# Side-chain swaps in a minibinder against thymidylate synthase

The target was thymidylate synthase from Pseudomonadota, possibly a single domain of it.

Target sequence: MGQVELRLSDCVRIARDVMARQVGEDVVMLDLARGDYFGLDSVGARVWQLMGEGKTLAEVCNVMMQEYEVSRETIEHDVTMLAEELAARGLIIPG

Starting binder: KKPPRWHEYLFRLRKLDDGKFVITIEVFTSDEDEDDEDSESKPVKMVEKELEFDPDDDKDDVKEELKEISGFSRAPEFLDFALEFLELLEEEQ

All structures and binding changes here were computed by a model that judges predicted interfaces, and none was measured.

## Trial 1: K1→N + E77→K

The binder's K1 lay against target E69, and its helical E77 against target V23. Relative to the starting design, the pair was predicted to be detrimental to binding. N1 only grazed E69, while K77 stayed on V23. Binder F72 also lost target V28 and G39, which may have contributed.

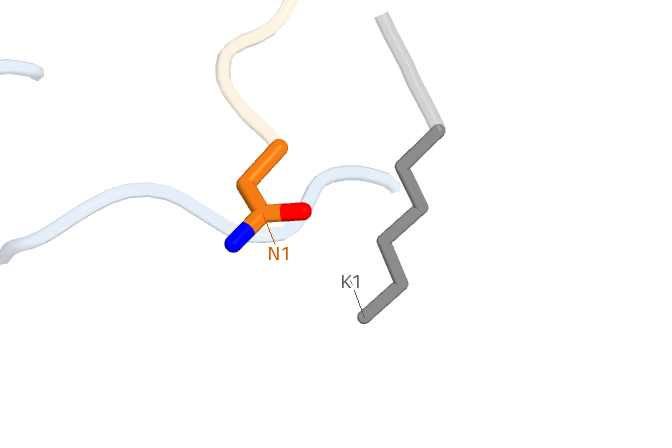
Close-up of K1→N with the old binder laid onto the new pose, old side chain gray and new orange; target residues, blue in close-ups, are too distant to be drawn here. Throughout, dashed lines are the polar contacts of just the one model drawn; a bond that most other predictions lack is treated as absent in the text.

## Trial 2: R12→Q + L13→F + S41→V

Binder R12 formed a salt bridge with target D36, while L13 and S41 brushed target Y37 and M81, respectively. With these swaps, engagement was expected to be impaired. The complex could not be modelled reliably, so the new contacts were unknown. Losing the salt bridge was one possible cause.

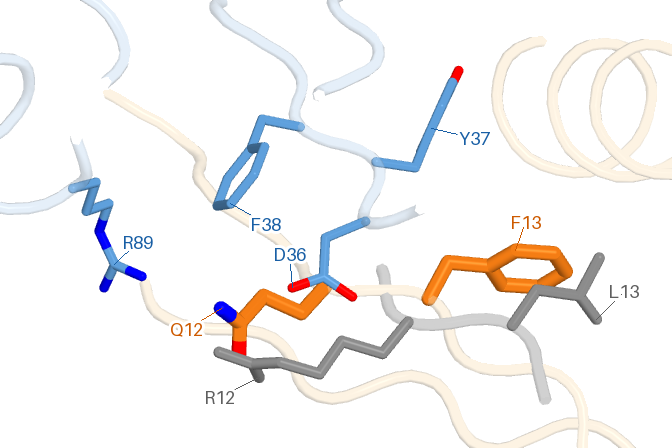
R12→Q and L13→F with target D36, Y37, F38 and R89.

## Trial 3: F28→L + F78→M

Binder F28, on the second strand, skimmed target R89, and helical F78 rested on target Y37. The variant was predicted to bind better than the starting design, and it became the best design so far. L28 stayed peripheral, but M78 reached target V28, Y37, F38 and G39. Flexible methionine may have fitted this strand surface better than a rigid ring, though neither swap was tested alone.

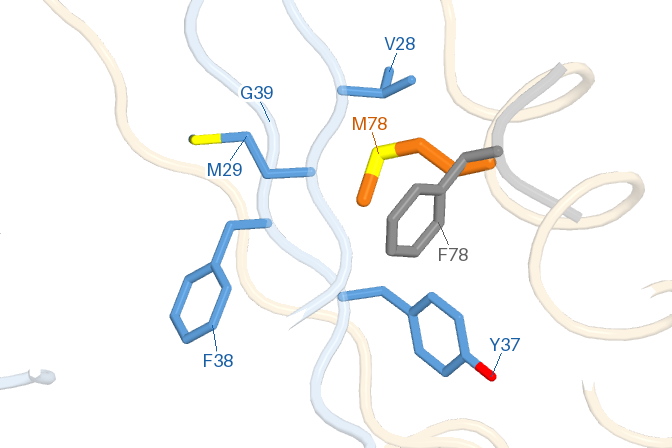
F78→M with target V28, M29, Y37, F38 and G39.

## Trial 4: H7→K + P43→L

Binder H7 held target D41 through several hydrogen bonds, including backbone pairing, and loop residue P43 touched target M81. The swaps were computed to be detrimental to binding relative to the best design so far. K7 kept only a hydrogen bond from its backbone, while L43 met target M81 and E85. Binder W6 also lost its hydrogen bond to the backbone of target D78. A positive charge apparently could not replace histidine's fit against D41.

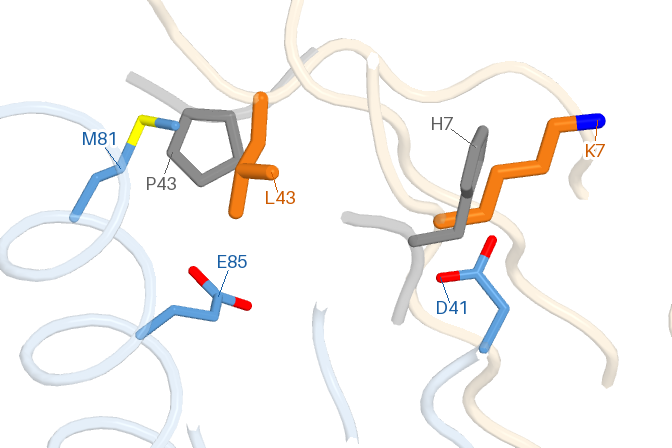
H7→K and P43→L with target D41, M81 and E85.

## Trial 5: V44→L

Binder V44, on the third strand, had no lasting contact with the target. Once the binder took on leucine, its predicted engagement was impaired. L44 reached target M81, but binder W6 lost both M81 and its hydrogen bond to target D78. The longer side chain may have displaced a more useful neighbour.

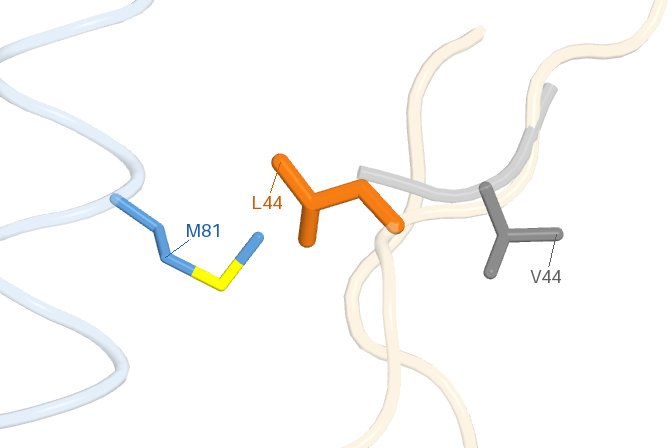
V44→L with target M81.

## Trial 6: A82→W

The binder's helical A82 sat against target Y37. The tryptophan variant was predicted to bind worse than the best design so far. W82 kept Y37 and added a hydrogen bond to the backbone of target G35, yet binder W6 again lost its hold on target D78 and M81. The bulky ring may have shifted the whole binder.

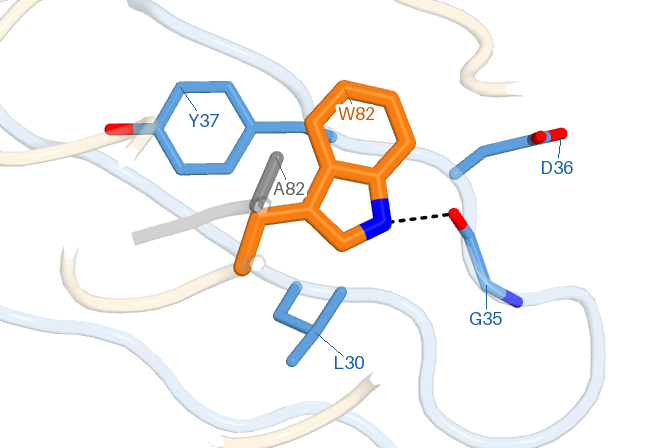
A82→W with target L30, G35, D36 and Y37.

## Trial 7: E8→L

Binder E8, on the first strand, touched target L40 and formed a salt bridge with target R89, but also lay against the like-charged target E85. The swap was predicted to benefit binding and was carried forward. L8 nestled against target F38, L40 and L86. Filling this hydrophobic patch and removing the repulsion seemed to outweigh the lost salt bridge.

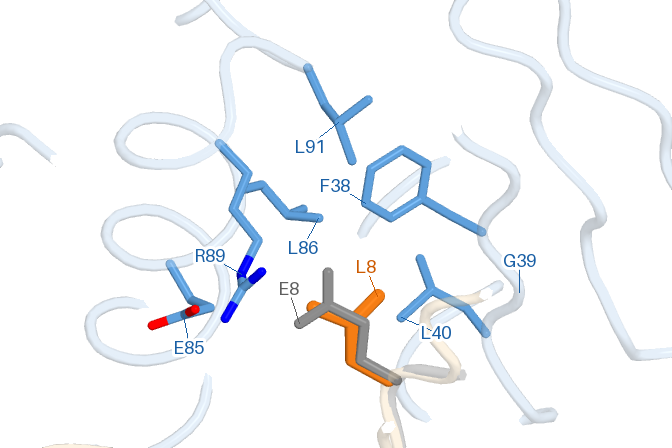
E8→L with target F38, L40, E85, L86 and R89.

## Trial 8: R5→K + P43→I

Binder R5 formed a salt bridge with target D78, and P43 leaned on target M81 and E85. With both swaps, engagement was expected to be preserved, and the best design so far stood. K5 left D78 and I43 kept only M81, suggesting that the salt bridge contributed little.

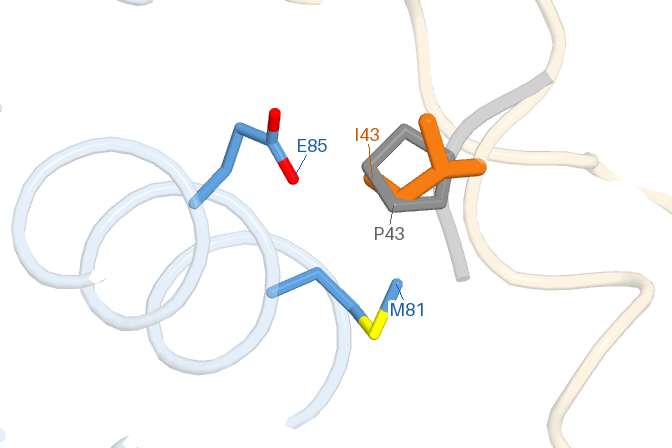
P43→I with target M81 and E85.

## Trial 9: E26→K + F72→W

Binder E26 just reached target R89, while loop residue F72 covered target D26, V28 and G39. The variant was predicted to bind about the same and was not kept. K26 had no regular partner. W72 retained V28 and G39 and hydrogen-bonded to D26, but binder S73 and R74 each lost a hydrogen bond to the target, so gains and losses may have cancelled.

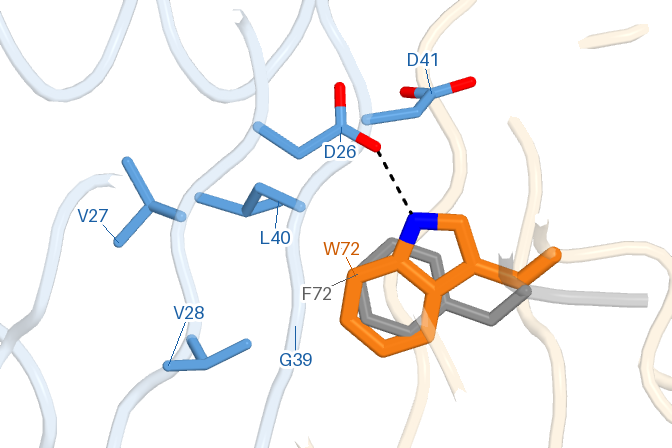
F72→W with target D26, V28, G39, L40 and D41.

## Trial 10: L13→V + E40→K

Binder L13 brushed target Y37, and loop residue E40 had no consistent target contact. The pair was computed to be neutral for binding and was set aside. V13 settled against Y37, while K40 remained free, so the charge reversal presumably lay too far out to matter.

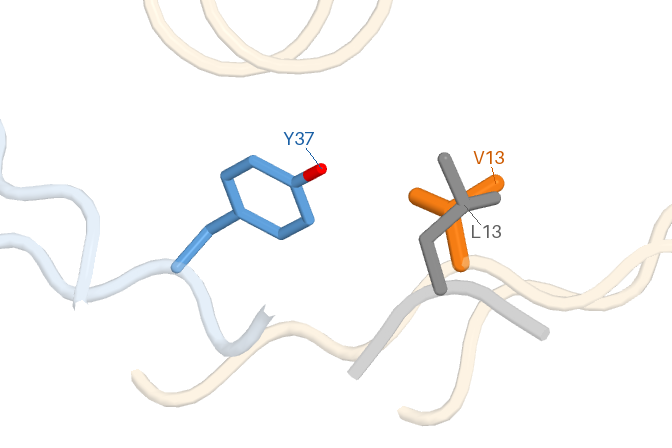
L13→V with target Y37.

## Trial 11: R5→H + W6→V + Y9→N

Binder R5 paired with target D78. W6 hydrogen-bonded to that residue's backbone and lay against target M81 and L82, and Y9 paired with and covered target G39. With these swaps, predicted engagement was severely impaired. H5 left D78, V6 touched only L82, and N9 kept just the backbone pairing. Valine has neither tryptophan's broad surface nor its ring NH, making W6→V the leading suspect, although it was not isolated.

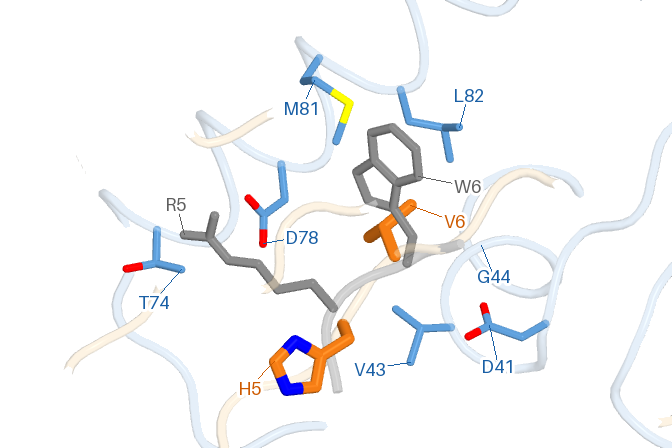
W6→V and R5→H with target D41, V43, D78, M81 and L82.

## Trial 12: Y9→D + F81→M

Binder Y9 lay over target G39, and helical F81 touched target R21, V28 and L30. The variant was expected to bind about as well as the best design so far, which stayed unchanged. D9 kept the backbone hydrogen bond to G39, a bond that needs no particular side chain. Binder M81 exchanged target R21 for Y37, apparently an even trade.

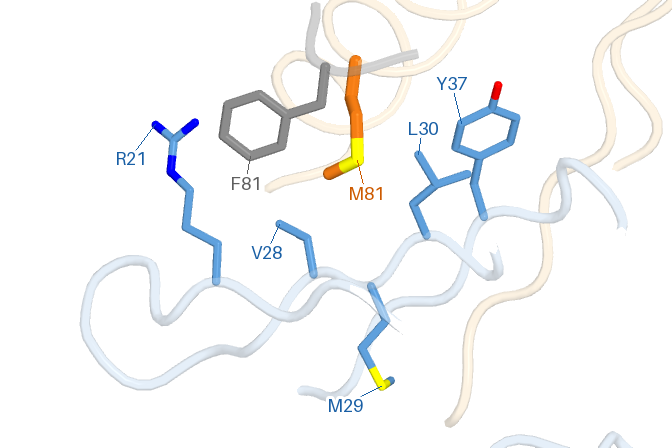
F81→M with target R21, V28, L30 and Y37.

## Trial 13: R5→Y + E32→D

Binder R5 made its salt bridge to target D78, and loop residue E32 grazed target H77. The swaps were predicted to be neutral for binding and were not carried forward. Y5 only skimmed target D41 and V43, and D32 lost touch with the target. Again the salt bridge looked dispensable.

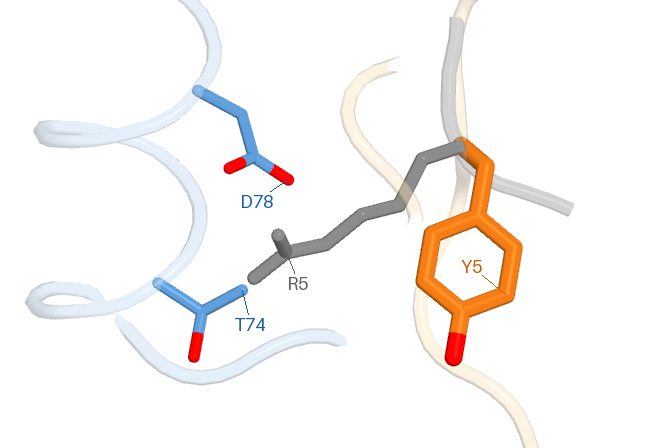
R5→Y with target T74 and D78.

## Trial 14: H7→A + L8→Q + E26→Q

Binder H7 hydrogen-bonded to target D41, L8 filled the patch at target F38, L40 and L86, and E26 lay at the edge of target R89. With all three swaps, engagement was expected to be greatly impaired. No trustworthy binding arrangement emerged. Removing histidine's polar ring while placing an amide in the hydrophobic patch may have undermined two adjacent anchors.

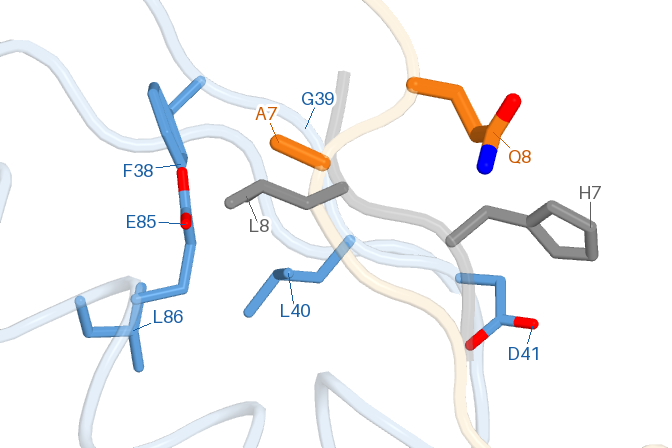
L8→Q and H7→A with target F38, L40, D41, E85 and L86.

## Trial 15: K42→H + E77→I

The binder's loop residue K42 lightly touched target Q3 and M81, and E77 rested on target V23. This variant was predicted to bind better and became the best design so far. H42 remained marginal, and I77 stayed on V23. The contacts explained little, but a nonpolar partner may have suited valine better than glutamate or the lysine of trial 1.

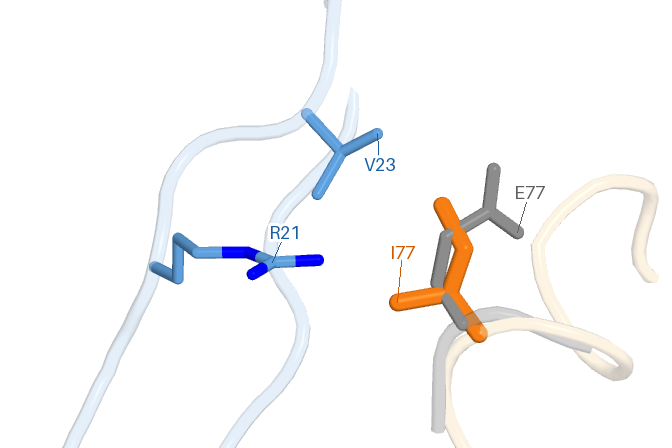
E77→I with target R21 and V23.

## Trial 16: Y9→V + V44→L

Binder Y9 paired with target G39 and touched target D41, while V44 stood clear of the target. Together the swaps were computed to be detrimental to binding. V9 kept only the backbone pairing, and L44 again reached target M81. V44→L had been unfavorable alone, so valine at position 9 could not be blamed with confidence.

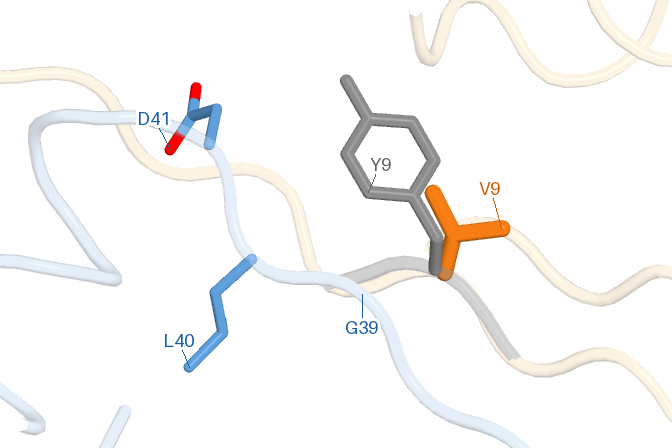
Y9→V with target G39, L40 and D41.

## Trial 17: F11→I + F72→R

Binder F11 paired with the backbone of target Y37, and F72 spread across target D26, V28, G39, L40 and D41. With both swaps, modelled engagement was impaired. I11 kept the pairing and added contact with Y37, but R72 merely grazed D41. Since tryptophan had been tolerated at position 72, losing the aromatic surface seemed the likelier cause.

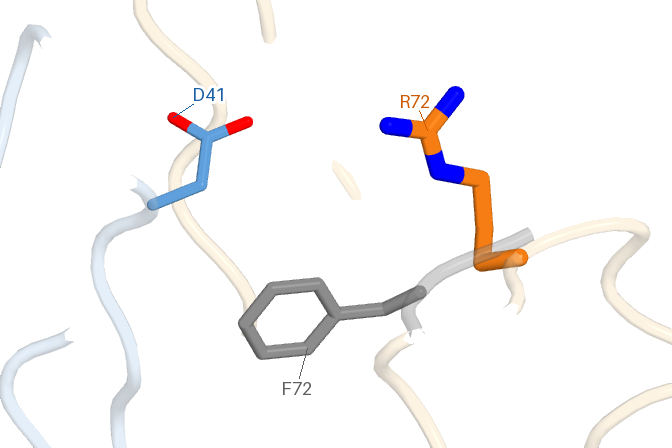
F72→R with target D41, the old binder laid onto the new pose.

## Trial 18: P4→F + F81→M + F85→R

The binder's loop residue P4 touched target V70 and I75. On its helix, F81 met target V28 and Y37, and F85 met target L30 and L32. The variant was expected to bind better than the best design so far and was kept. F4 entered a largely hydrophobic pocket of target V43, V47, M64, Y68, V70, I75, D78 and V79, and binder K2 gained backbone pairing with target E69. Binder M81 kept the same partners, while R85 lay along L30 and hydrogen-bonded to the backbone of L32. Filling the pocket was a plausible main cause, though the swaps were not separated.

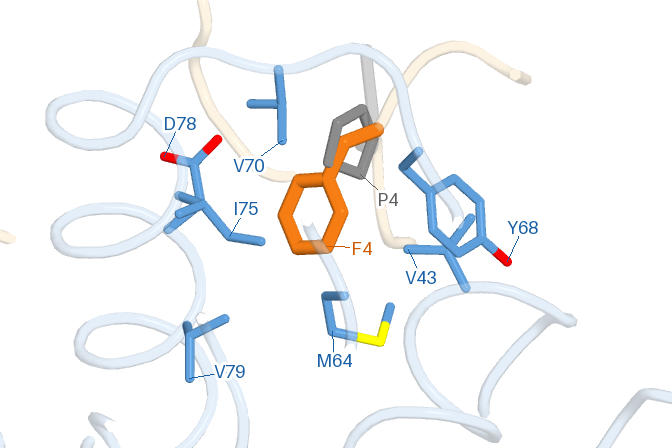
P4→F with target V43, M64, Y68, V70, I75, D78 and V79.

## The resulting design

The best design overall carried P4→F + E8→L + F28→L + K42→H + E77→I + F78→M + F81→M + F85→R. It was predicted to bind far better than the start, with a confidently modelled interface.

Final binder: KKPFRWHLYLFRLRKLDDGKFVITIEVLTSDEDEDDEDSESHPVKMVEKELEFDPDDDKDDVKEELKEISGFSRAPIMLDMALERLELLEEEQ

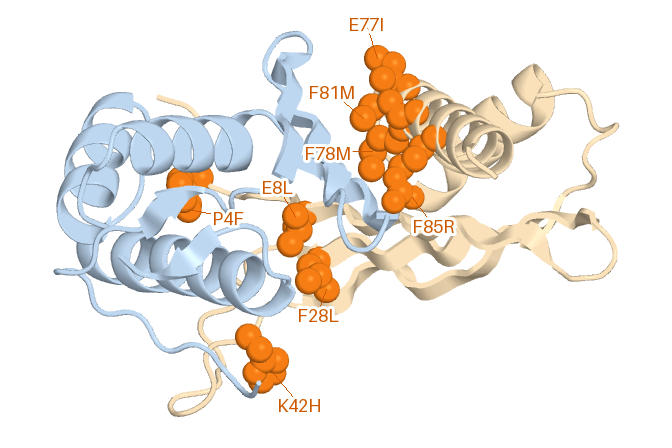
The whole final complex, target pale blue and binder pale orange, with side chains that differ from the start as orange spheres.

## What the target wants from a binder

The predictions favored a binder strand paired along target Y37 and G39, with hydrophobic anchors around it. The clearest single preference was leucine at binder position 8, facing target F38, L40 and L86. Evidence from combined swaps supported phenylalanine at 4 in the pocket by target M64 and Y68, tryptophan at 6 beside target D78 and L82, and histidine at 7 against target D41. Binder R12 may also be worth keeping for target D36.

Across target V23, V28 and Y37, the predictions favored largely nonpolar binder side chains: an aromatic at 72, isoleucine at 77, methionine at 78, and methionine or phenylalanine at 81. Binder positions 5 and 40 appeared tolerant.

The predictions argued against shrinking binder W6, replacing H7, or putting polar residues at 8 or arginine at 72. They also disfavored enlarging V44 to leucine or A82 to tryptophan, each of which gained a local contact while loosening the modelled hold of W6.